Target, a PIN domain-containing protein from Cyanophyceae: MTKLEMPLYQIVLDTNVLLAGLRSNRGASYKLLTILNNQRWQLNVSTALIFEYEEVLKKEMTQLGLSLDDINTVVSTICAIANCRTIFYLWRPAALDPDDDFLIDLAVECQADFIITYNKRDLRIAETFGIQLVTAKEFLQIVGEIES

Starting design, a 63-residue minibinder: MKLTKEEFEEKQRRFLIEMFKLQELLVMAEGNSKKSAEVRQALAELTEFADSMGFLDDDIEFQ

Here is the predicted structure of the unmutated complex.
């Protein structure tokens, strides 16, 4: 029991990191995707985030070189690995930027340690909830997968 | 193995899709210690292959 809980980071993966890893143009994003099922962290998703993953991958599928079967594989795997979180504060005042609200709402709900993202500027308010914004490279450095 | 950038990226993409399949298979093998061990071994071998091919590097030289 203690080995499975320690140190178990709670993470949320921004769609732009998923895209970057599938484009193979940023090696850290690619590496992170090859080890998403990992004992050192728990990936979290919501229904809204999963829908965004699927919609964005379908929109970009030609540029990514992916078939619909490939996209289904990616989404199915993420659903299998991740904890799906219910967002209870959809009825609270919308104080956050609407374009990024569901990602921050998810991160707050799961008490995320990290949001892994290339868009730190638009997500900055997450830091007020104690959530650290990191790139894929920074995250892999923190967990010891690559050197600082 | 001297690859163009396009050929390298295609191999990276195909390899990553296979890694997703294995990662999901590992979830589905929960509770079956023999099957889980087989899948973990396959993941380890493919990860070593990806590392040896430079798939995980930020800067990659192409022909």
């Amino acid at each position: 029991m203690t080995k499975l809980e320690m140190p178990l980071y709670q993470i949320v993966l921004d769609t732009n990191v998923l895209l970057a890893g599938l484009r193979s143009n940023r090696g850290a994003s690619y590496k992170l995707l090859t080890i998403l099922n990992n004992q050192r962290w728990q990936l979290n998703v919501s229904t809204a985030l999963i829908f965004e993953y699927e919609e964005v991958l379908k929109k970009e599928m030609t540029q990514l070189g992916l078939s619909l079967d490939d996209i289904n594989t990616v989404v199915s795997t993420i659903c299998a690995i991740a904890n799906c979180r219910t967002i209870f504060y959809l009825w609270r005042p919308a104080a956050l930027d609407p374009d990024d609200d569901f990602l921050i709402d998810l991160a707050v709900e799961c008490q995320a340690d990290f949001i892994i993202t290339y868009n730190k500027r638009d997500l900055r308010i997450a830091e007020t909830f104690g959530i650290q914004l990191v790139t894929a490279k920074e995250f892999l450095q923190i967990v010891g997968e690559i050197e600082s | 193995m001297k690859l163009t950038k396009e050929e390298f990226e295609e191999k990276q993409r195909r390899f990553l899709i296979e890694m997703f399949k294995l990662q999901e298979l590992l979830v589905m093998a929960e509770g079956n210690s023999k099957k889980s061990a087989e899948v973990r071994q396959a993941l380890a071998e493919l990860t070593e292959f990806a590392d040896s091919m430079g798939f995980l590097d930020d800067d990659i030289e192409f022909q």

The site was a mostly helical surface, with the target's Leu22, Tyr30, Leu33, Thr34, Val74 and Thr77 at its centre. The binder's first helix laid Leu16 and Phe20 on this patch. Around them, binder Arg14 formed a salt bridge with target Asp70, and binder Gln23 and Glu24 supplied hydrogen bonds. A binder loop added Phe55 and Leu56 against target Tyr30.

All structures and binding outcomes here were computed by a prediction model rather than measured. Each variant was compared with the reference, the best design up to that point. Mutated positions always belong to the binder.

## Positions 21 and 24

Methionine in place of Lys21, with aspartate in place of Glu24, left predicted affinity about the same. Lys21 had rested on target Thr73, which methionine only grazed. The shorter aspartate still touched target Thr77 but gave up glutamate's hydrogen bonds to Ser76 and Thr77, suggesting that these counted for little.

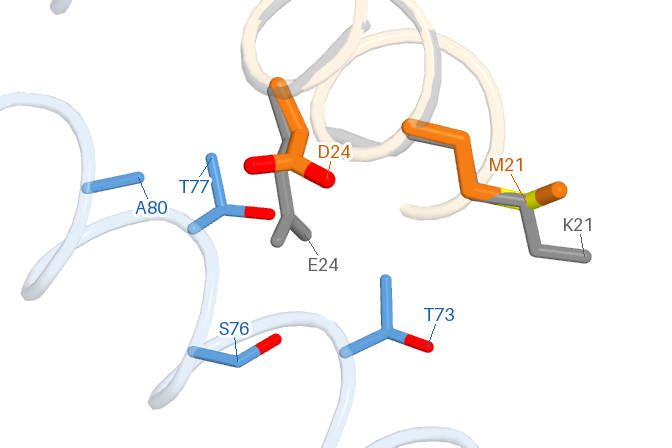
Mutations Lys21 to methionine and Glu24 to aspartate near target Thr73, Ser76 and Thr77, with old side chains gray, new ones orange and target residues blue. Dashes in these pictures mark polar contacts in a single prediction; a bond that most other predictions lack is treated as absent in the text.

## Position 20

Valine in place of Phe20 was predicted to make little difference to binding. The smaller side chain no longer reached target Leu33, but the packing on Val74 and Thr77 survived, as did the hydrogen bond from the binder's backbone to Thr77. A modest hydrophobic group apparently sufficed here.

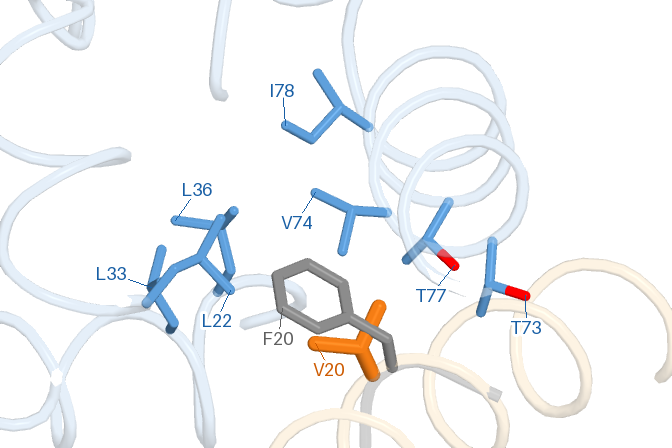
Valine in place of Phe20, among target Leu33, Val74 and Thr77.

## Position 15

Proline in place of Phe15 was predicted to impair binding. Both residues merely brushed target Tyr30, so their direct contacts did not explain the result. Proline lacks the amide hydrogen needed for helical hydrogen bonding and may have disturbed the first helix, which would fit the contacts that shifted elsewhere.

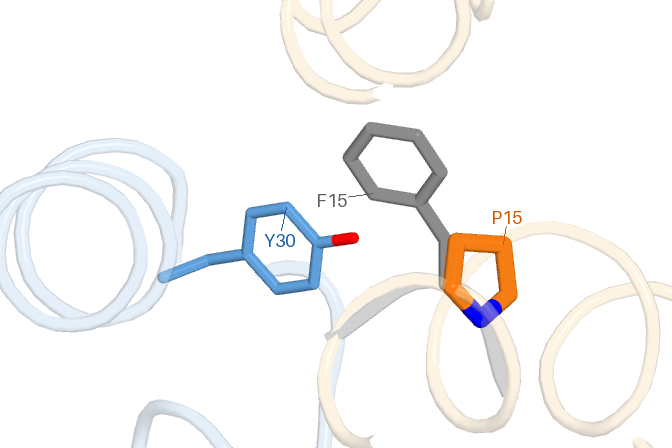
Proline in place of Phe15, beside target Tyr30.

## Position 21

With alanine in place of Lys21, predicted affinity held steady. Lysine's packing on target Thr73 dwindled to a light touch, while binder Ile17 gained contact with that threonine. As with methionine earlier, neither the charge nor the contact of lysine seemed necessary.

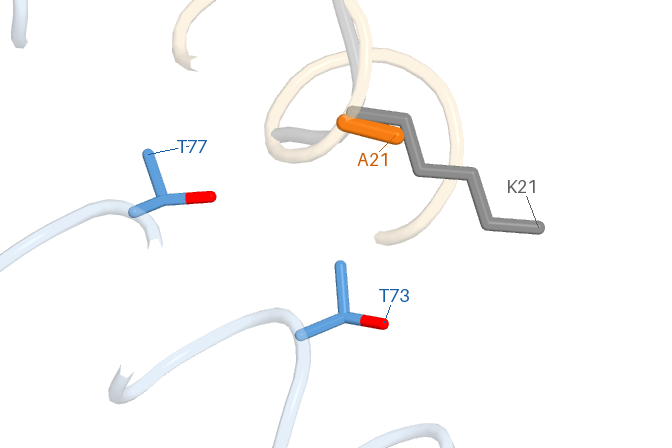
Alanine in place of Lys21, near target Thr73 and Thr77.

## Positions 14 and 20

The variant with glutamate in place of Arg14 and asparagine in place of Phe20 was expected to be a much weaker binder. It could not be placed reliably on the target, so its contacts were unknown. Plausibly, glutamate turned the salt bridge with target Asp70 into repulsion, and the polar asparagine suited target Leu33 and Val74 poorly. Neither mutation was tested alone.

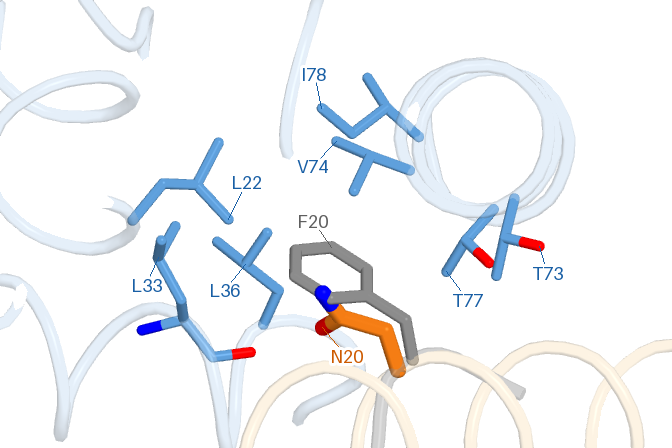
Asparagine in place of Phe20 near target Leu33, Val74 and Thr77, with the variant overlaid on the reference's pose.

## Position 24

Serine in place of Glu24 had no appreciable effect on predicted binding. Serine kept a contact with target Thr77 but lost the hydrogen bonds to Ser76 and Thr77, along with the packing on Ser76 and Ala80. Surface hydroxyls can bond to water instead, which may be why these interactions were dispensable.

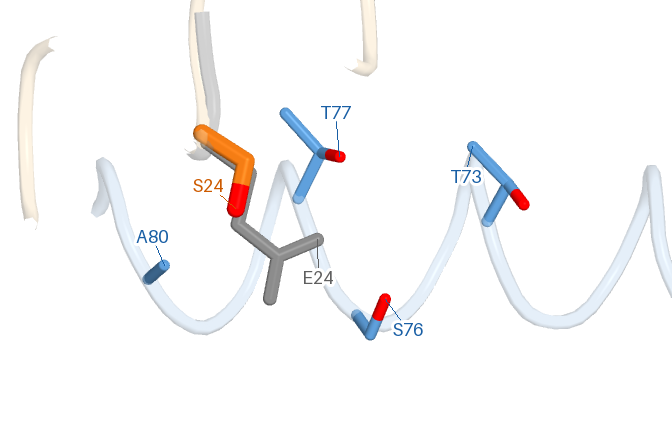
Serine in place of Glu24, facing target Ser76, Thr77 and Ala80.

## Positions 12 and 24

Arginine in place of Gln12 and phenylalanine in place of Glu24 together left predicted affinity essentially unchanged. Arginine preserved the contacts with target Ser24 and Tyr30 and added a hydrogen bond to the Ser24 backbone. Phenylalanine covered the same target residues as glutamate, without hydrogen bonding. Both mutations may have been neutral, or their effects may have cancelled.

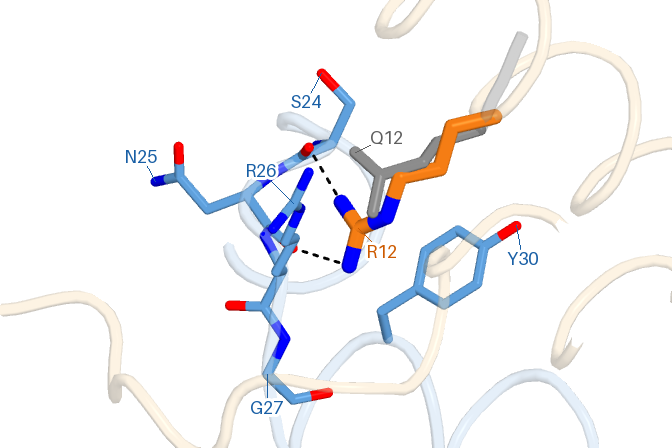
Arginine in place of Gln12, near target Ser24 and Tyr30.

## Position 23

Predicted affinity decreased with histidine in place of Gln23. Glutamine had hydrogen-bonded to the target backbone at Leu33, Thr34, Leu36 and Asn37, where a helix gives way to a loop. Histidine bonded to and packed against Asn37 alone. Its rigid ring may have fitted this helix end less well than the flexible amide.

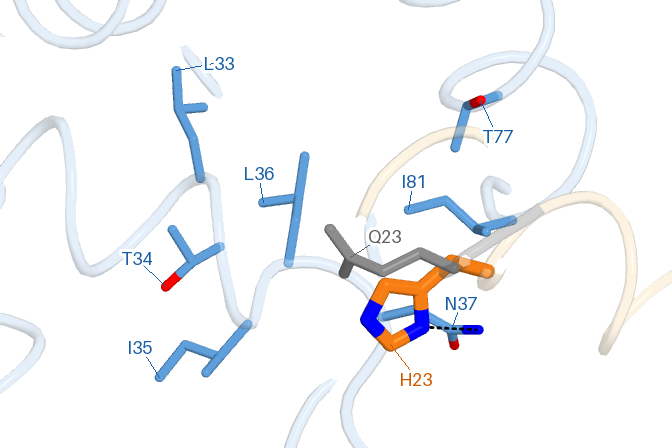
Histidine in place of Gln23, beside the target stretch from Leu33 to Asn37.

## Position 23 again

Aspartate in place of Gln23 gave a variant expected to bind about as well as the reference. It lost glutamine's hydrogen bonds and retained only packing on target Asn37. Lost bonds alone therefore could not explain the histidine result; the smaller aspartate was perhaps easier to accommodate.

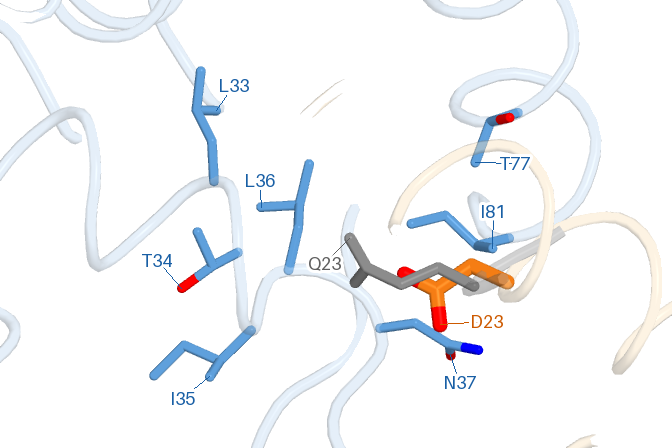
Aspartate in place of Gln23, near target Leu33, Thr34 and Asn37.

## Positions 23 and 55

Isoleucine in place of Gln23, combined with aspartate in place of Phe55, was predicted to impair binding severely. Isoleucine touched target Asn37 and Thr77 but offered the nearby backbone no polar partner. In the binder loop, aspartate made no lasting contact where phenylalanine had leaned on target Tyr30. Either change, or both, could have been responsible.

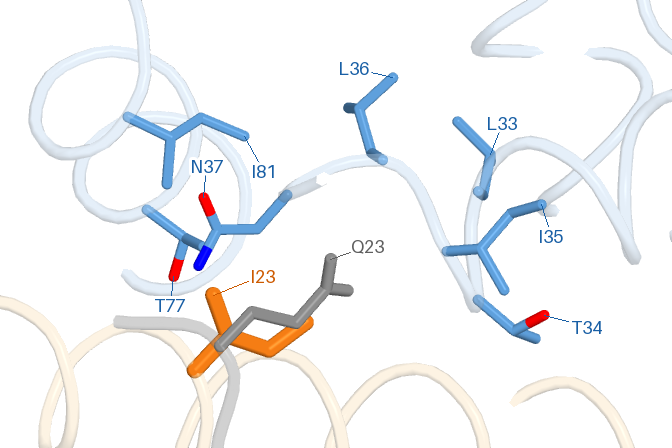
Isoleucine in place of Gln23, near target Asn37 and Thr77.

## Position 20 again

Predicted binding was largely unaffected by isoleucine in place of Phe20. Like valine, it held on to target Val74 and Thr77 and let go of Leu33. The two results suggested that this position did not require an aromatic ring.

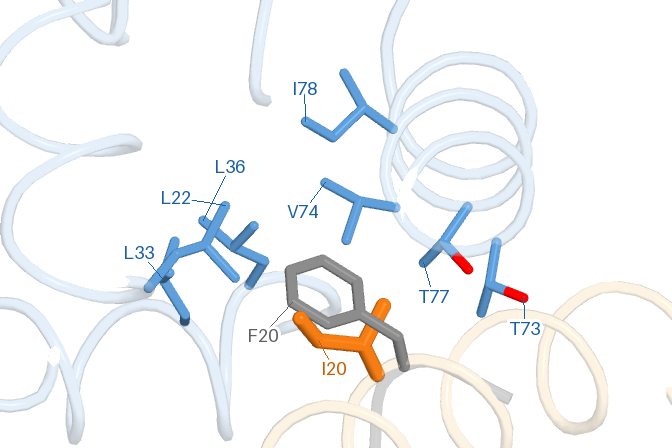
Isoleucine in place of Phe20, among target Leu33, Val74 and Thr77.

## Positions 16 and 21

With phenylalanine in place of Leu16 and isoleucine in place of Lys21, predicted affinity decreased sharply. The ring met the same target residues as leucine: Leu22, Tyr30, Leu33 and Thr34. Isoleucine scarcely reached target Thr73. Because position 21 had tolerated other mutations, position 16 was the likelier cause, though this pair could not establish that.

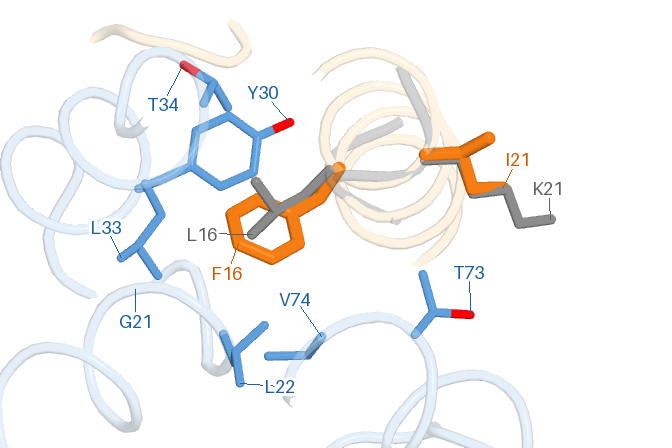
Phenylalanine in place of Leu16 and isoleucine in place of Lys21, with target Leu22, Tyr30, Leu33 and Thr73.

## Positions 13 and 24

Glutamine in place of Arg13, with threonine in place of Glu24, was predicted to leave binding much as it was. Glutamine kept the hydrogen bond to the backbone of target Leu64 and the packing on Leu66, losing Gly65. Threonine retained only a hydrogen bond to target Thr77. A neutral donor seemed able to stand in for arginine.

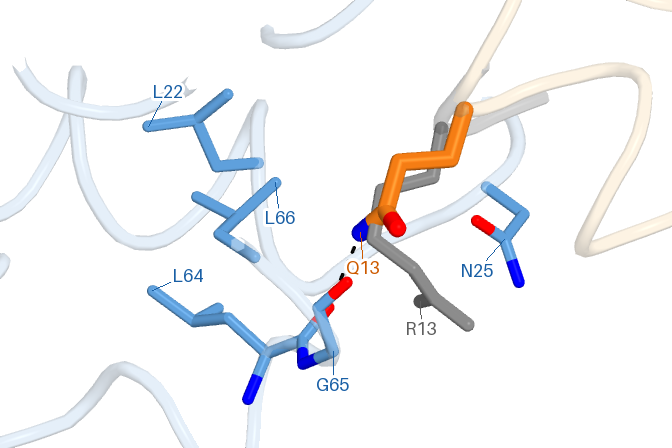
Glutamine in place of Arg13, beside target Leu64, Gly65 and Leu66.

## Position 16

Phenylalanine in place of Leu16, on its own, was expected to give a far weaker binder. Its packing partners were again those of leucine, but binder Gln12 lost its hydrogen bond to target Tyr30, and binder Gln23 lost bonds to target Thr34 and Asn37. The ring was probably too bulky for this spot and displaced the helix. This mutation was enough to account for the earlier pair's decline.

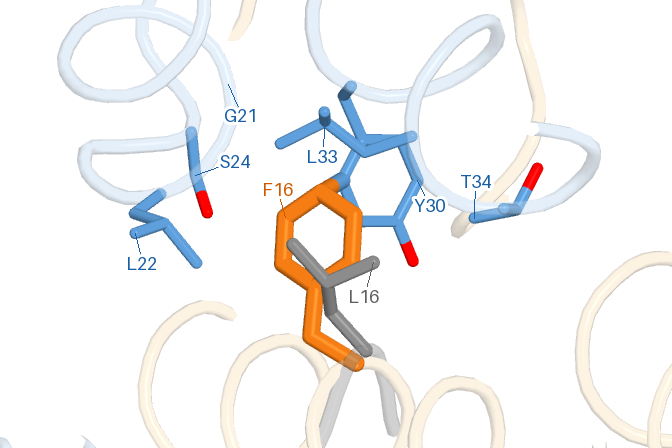
Phenylalanine in place of Leu16, among target Leu22, Tyr30, Leu33 and Thr34.

## Position 19

Phenylalanine in place of Met19 was predicted to improve binding, and this variant replaced the starting design as the reference. Both side chains lay against target Thr34, so no new partner explained the gain. A flat ring may have covered the threonine better, with less flexibility to lose on binding.

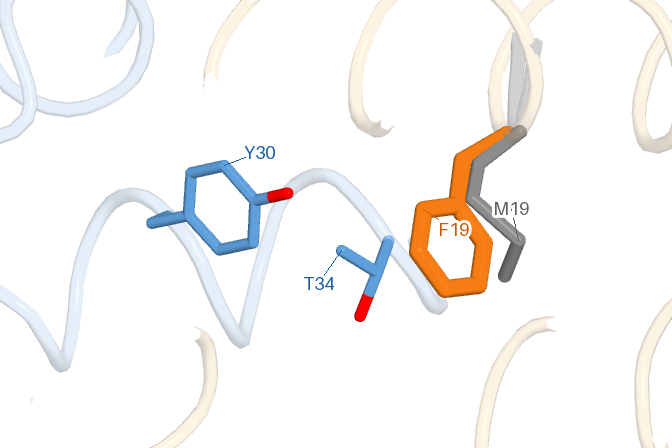
Phenylalanine in place of Met19, near target Tyr30 and Thr34.

## Position 58

Predicted affinity increased with proline in place of Asp58, which was carried forward alongside Phe19. In the reference, this loop aspartate had only skimmed target Gly27, Ala28, Lys137 and Ile146. Proline settled against Ala28 and Ile146, and its backbone hydrogen-bonded to that of Ala28. Its nonpolar ring likely suited those side chains and may also have steadied the loop.

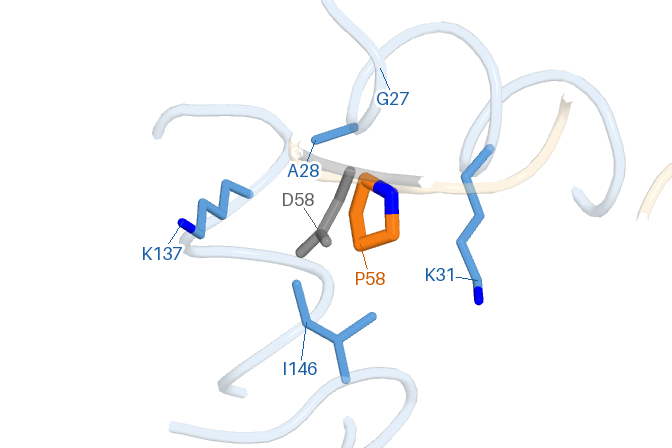
Proline in place of Asp58, near target Gly27, Ala28 and Ile146.

## Positions 9 and 15

The variant with lysine in place of Glu9 and valine in place of Phe15 was expected to be a stronger binder and became the reference. Glutamate had hardly engaged target Arg23 and Ser24, whereas lysine packed against Ser24 and bonded to it through its own backbone. Valine, like phenylalanine, made only glancing contact with target Tyr30. The contacts pointed toward Lys9, but the mutations were never separated.

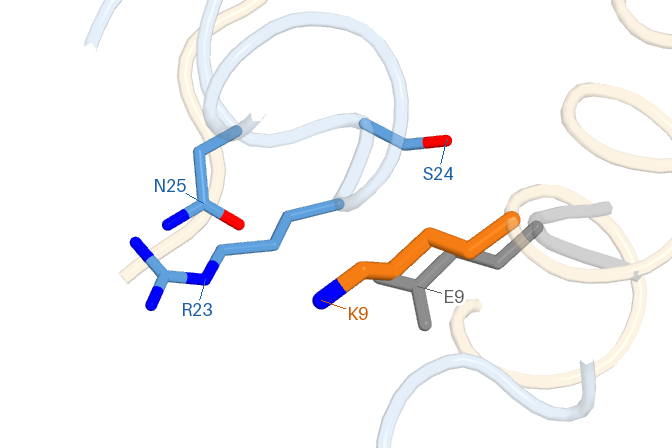
Lysine in place of Glu9, beside target Arg23, Ser24 and Asn25.

## Positions 12 and 55

Phenylalanine in place of Gln12, together with leucine in place of Phe55, was predicted to impair binding. The new ring touched target Ser24 but could not replace glutamine's hydrogen bond to it, and binder Lys9 lost its hold on that serine too. Leucine still contacted target Tyr30. Disruption around Ser24 was a plausible cause, although losing the aromatic ring at position 55 may also have mattered.

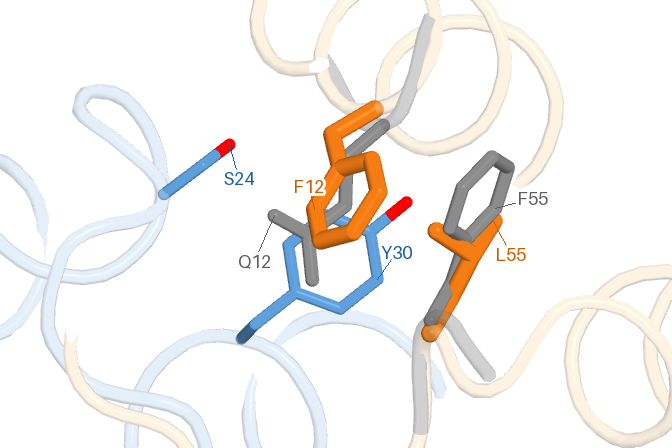
Phenylalanine in place of Gln12 and leucine in place of Phe55, with target Ser24 and Tyr30.

## What the predictions favored

The best design in the series: MKLTKEEFKEKQRRVLIEFFKLQELLVMAEGNSKKSAEVRQALAELTEFADSMGFLDPDIEFQ

It carried Lys9, Val15, Phe19 and Pro58, had a confidently modelled interface, and was expected to be a much stronger binder than the starting design.

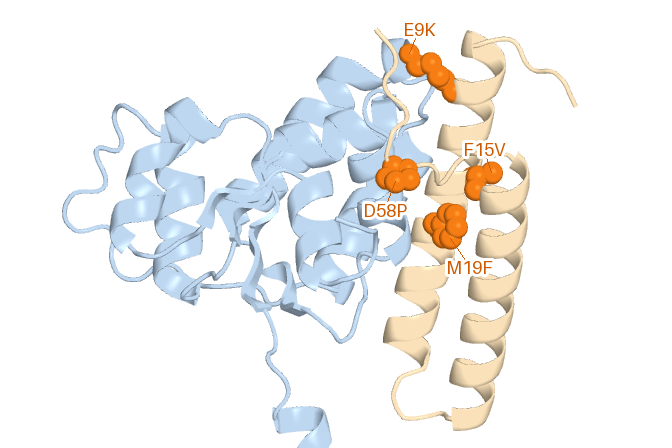
The final complex, with the target pale blue, the binder pale orange and side chains that differ from the start as orange spheres.

The predictions favored a helix with well-sized hydrophobic side chains at its centre: leucine at binder position 16, phenylalanine at 19 against target Thr34, and phenylalanine, isoleucine or valine at 20. In the binder loop they favored proline at 58, with Phe55 and Leu56 retained against target Tyr30.

Around this core, the best design held target Ser24 with Lys9 and Gln12, and target Asp70 with Arg14. Binder position 23 accepted glutamine or aspartate, 13 accepted arginine or glutamine, and 21 and 24 were permissive.

The predictions argued against phenylalanine at 16, proline within the helix at 15, and histidine at 23. They also disfavored, as pairs, Glu14 with Asn20, Ile23 with Asp55, and Phe12 with Leu55.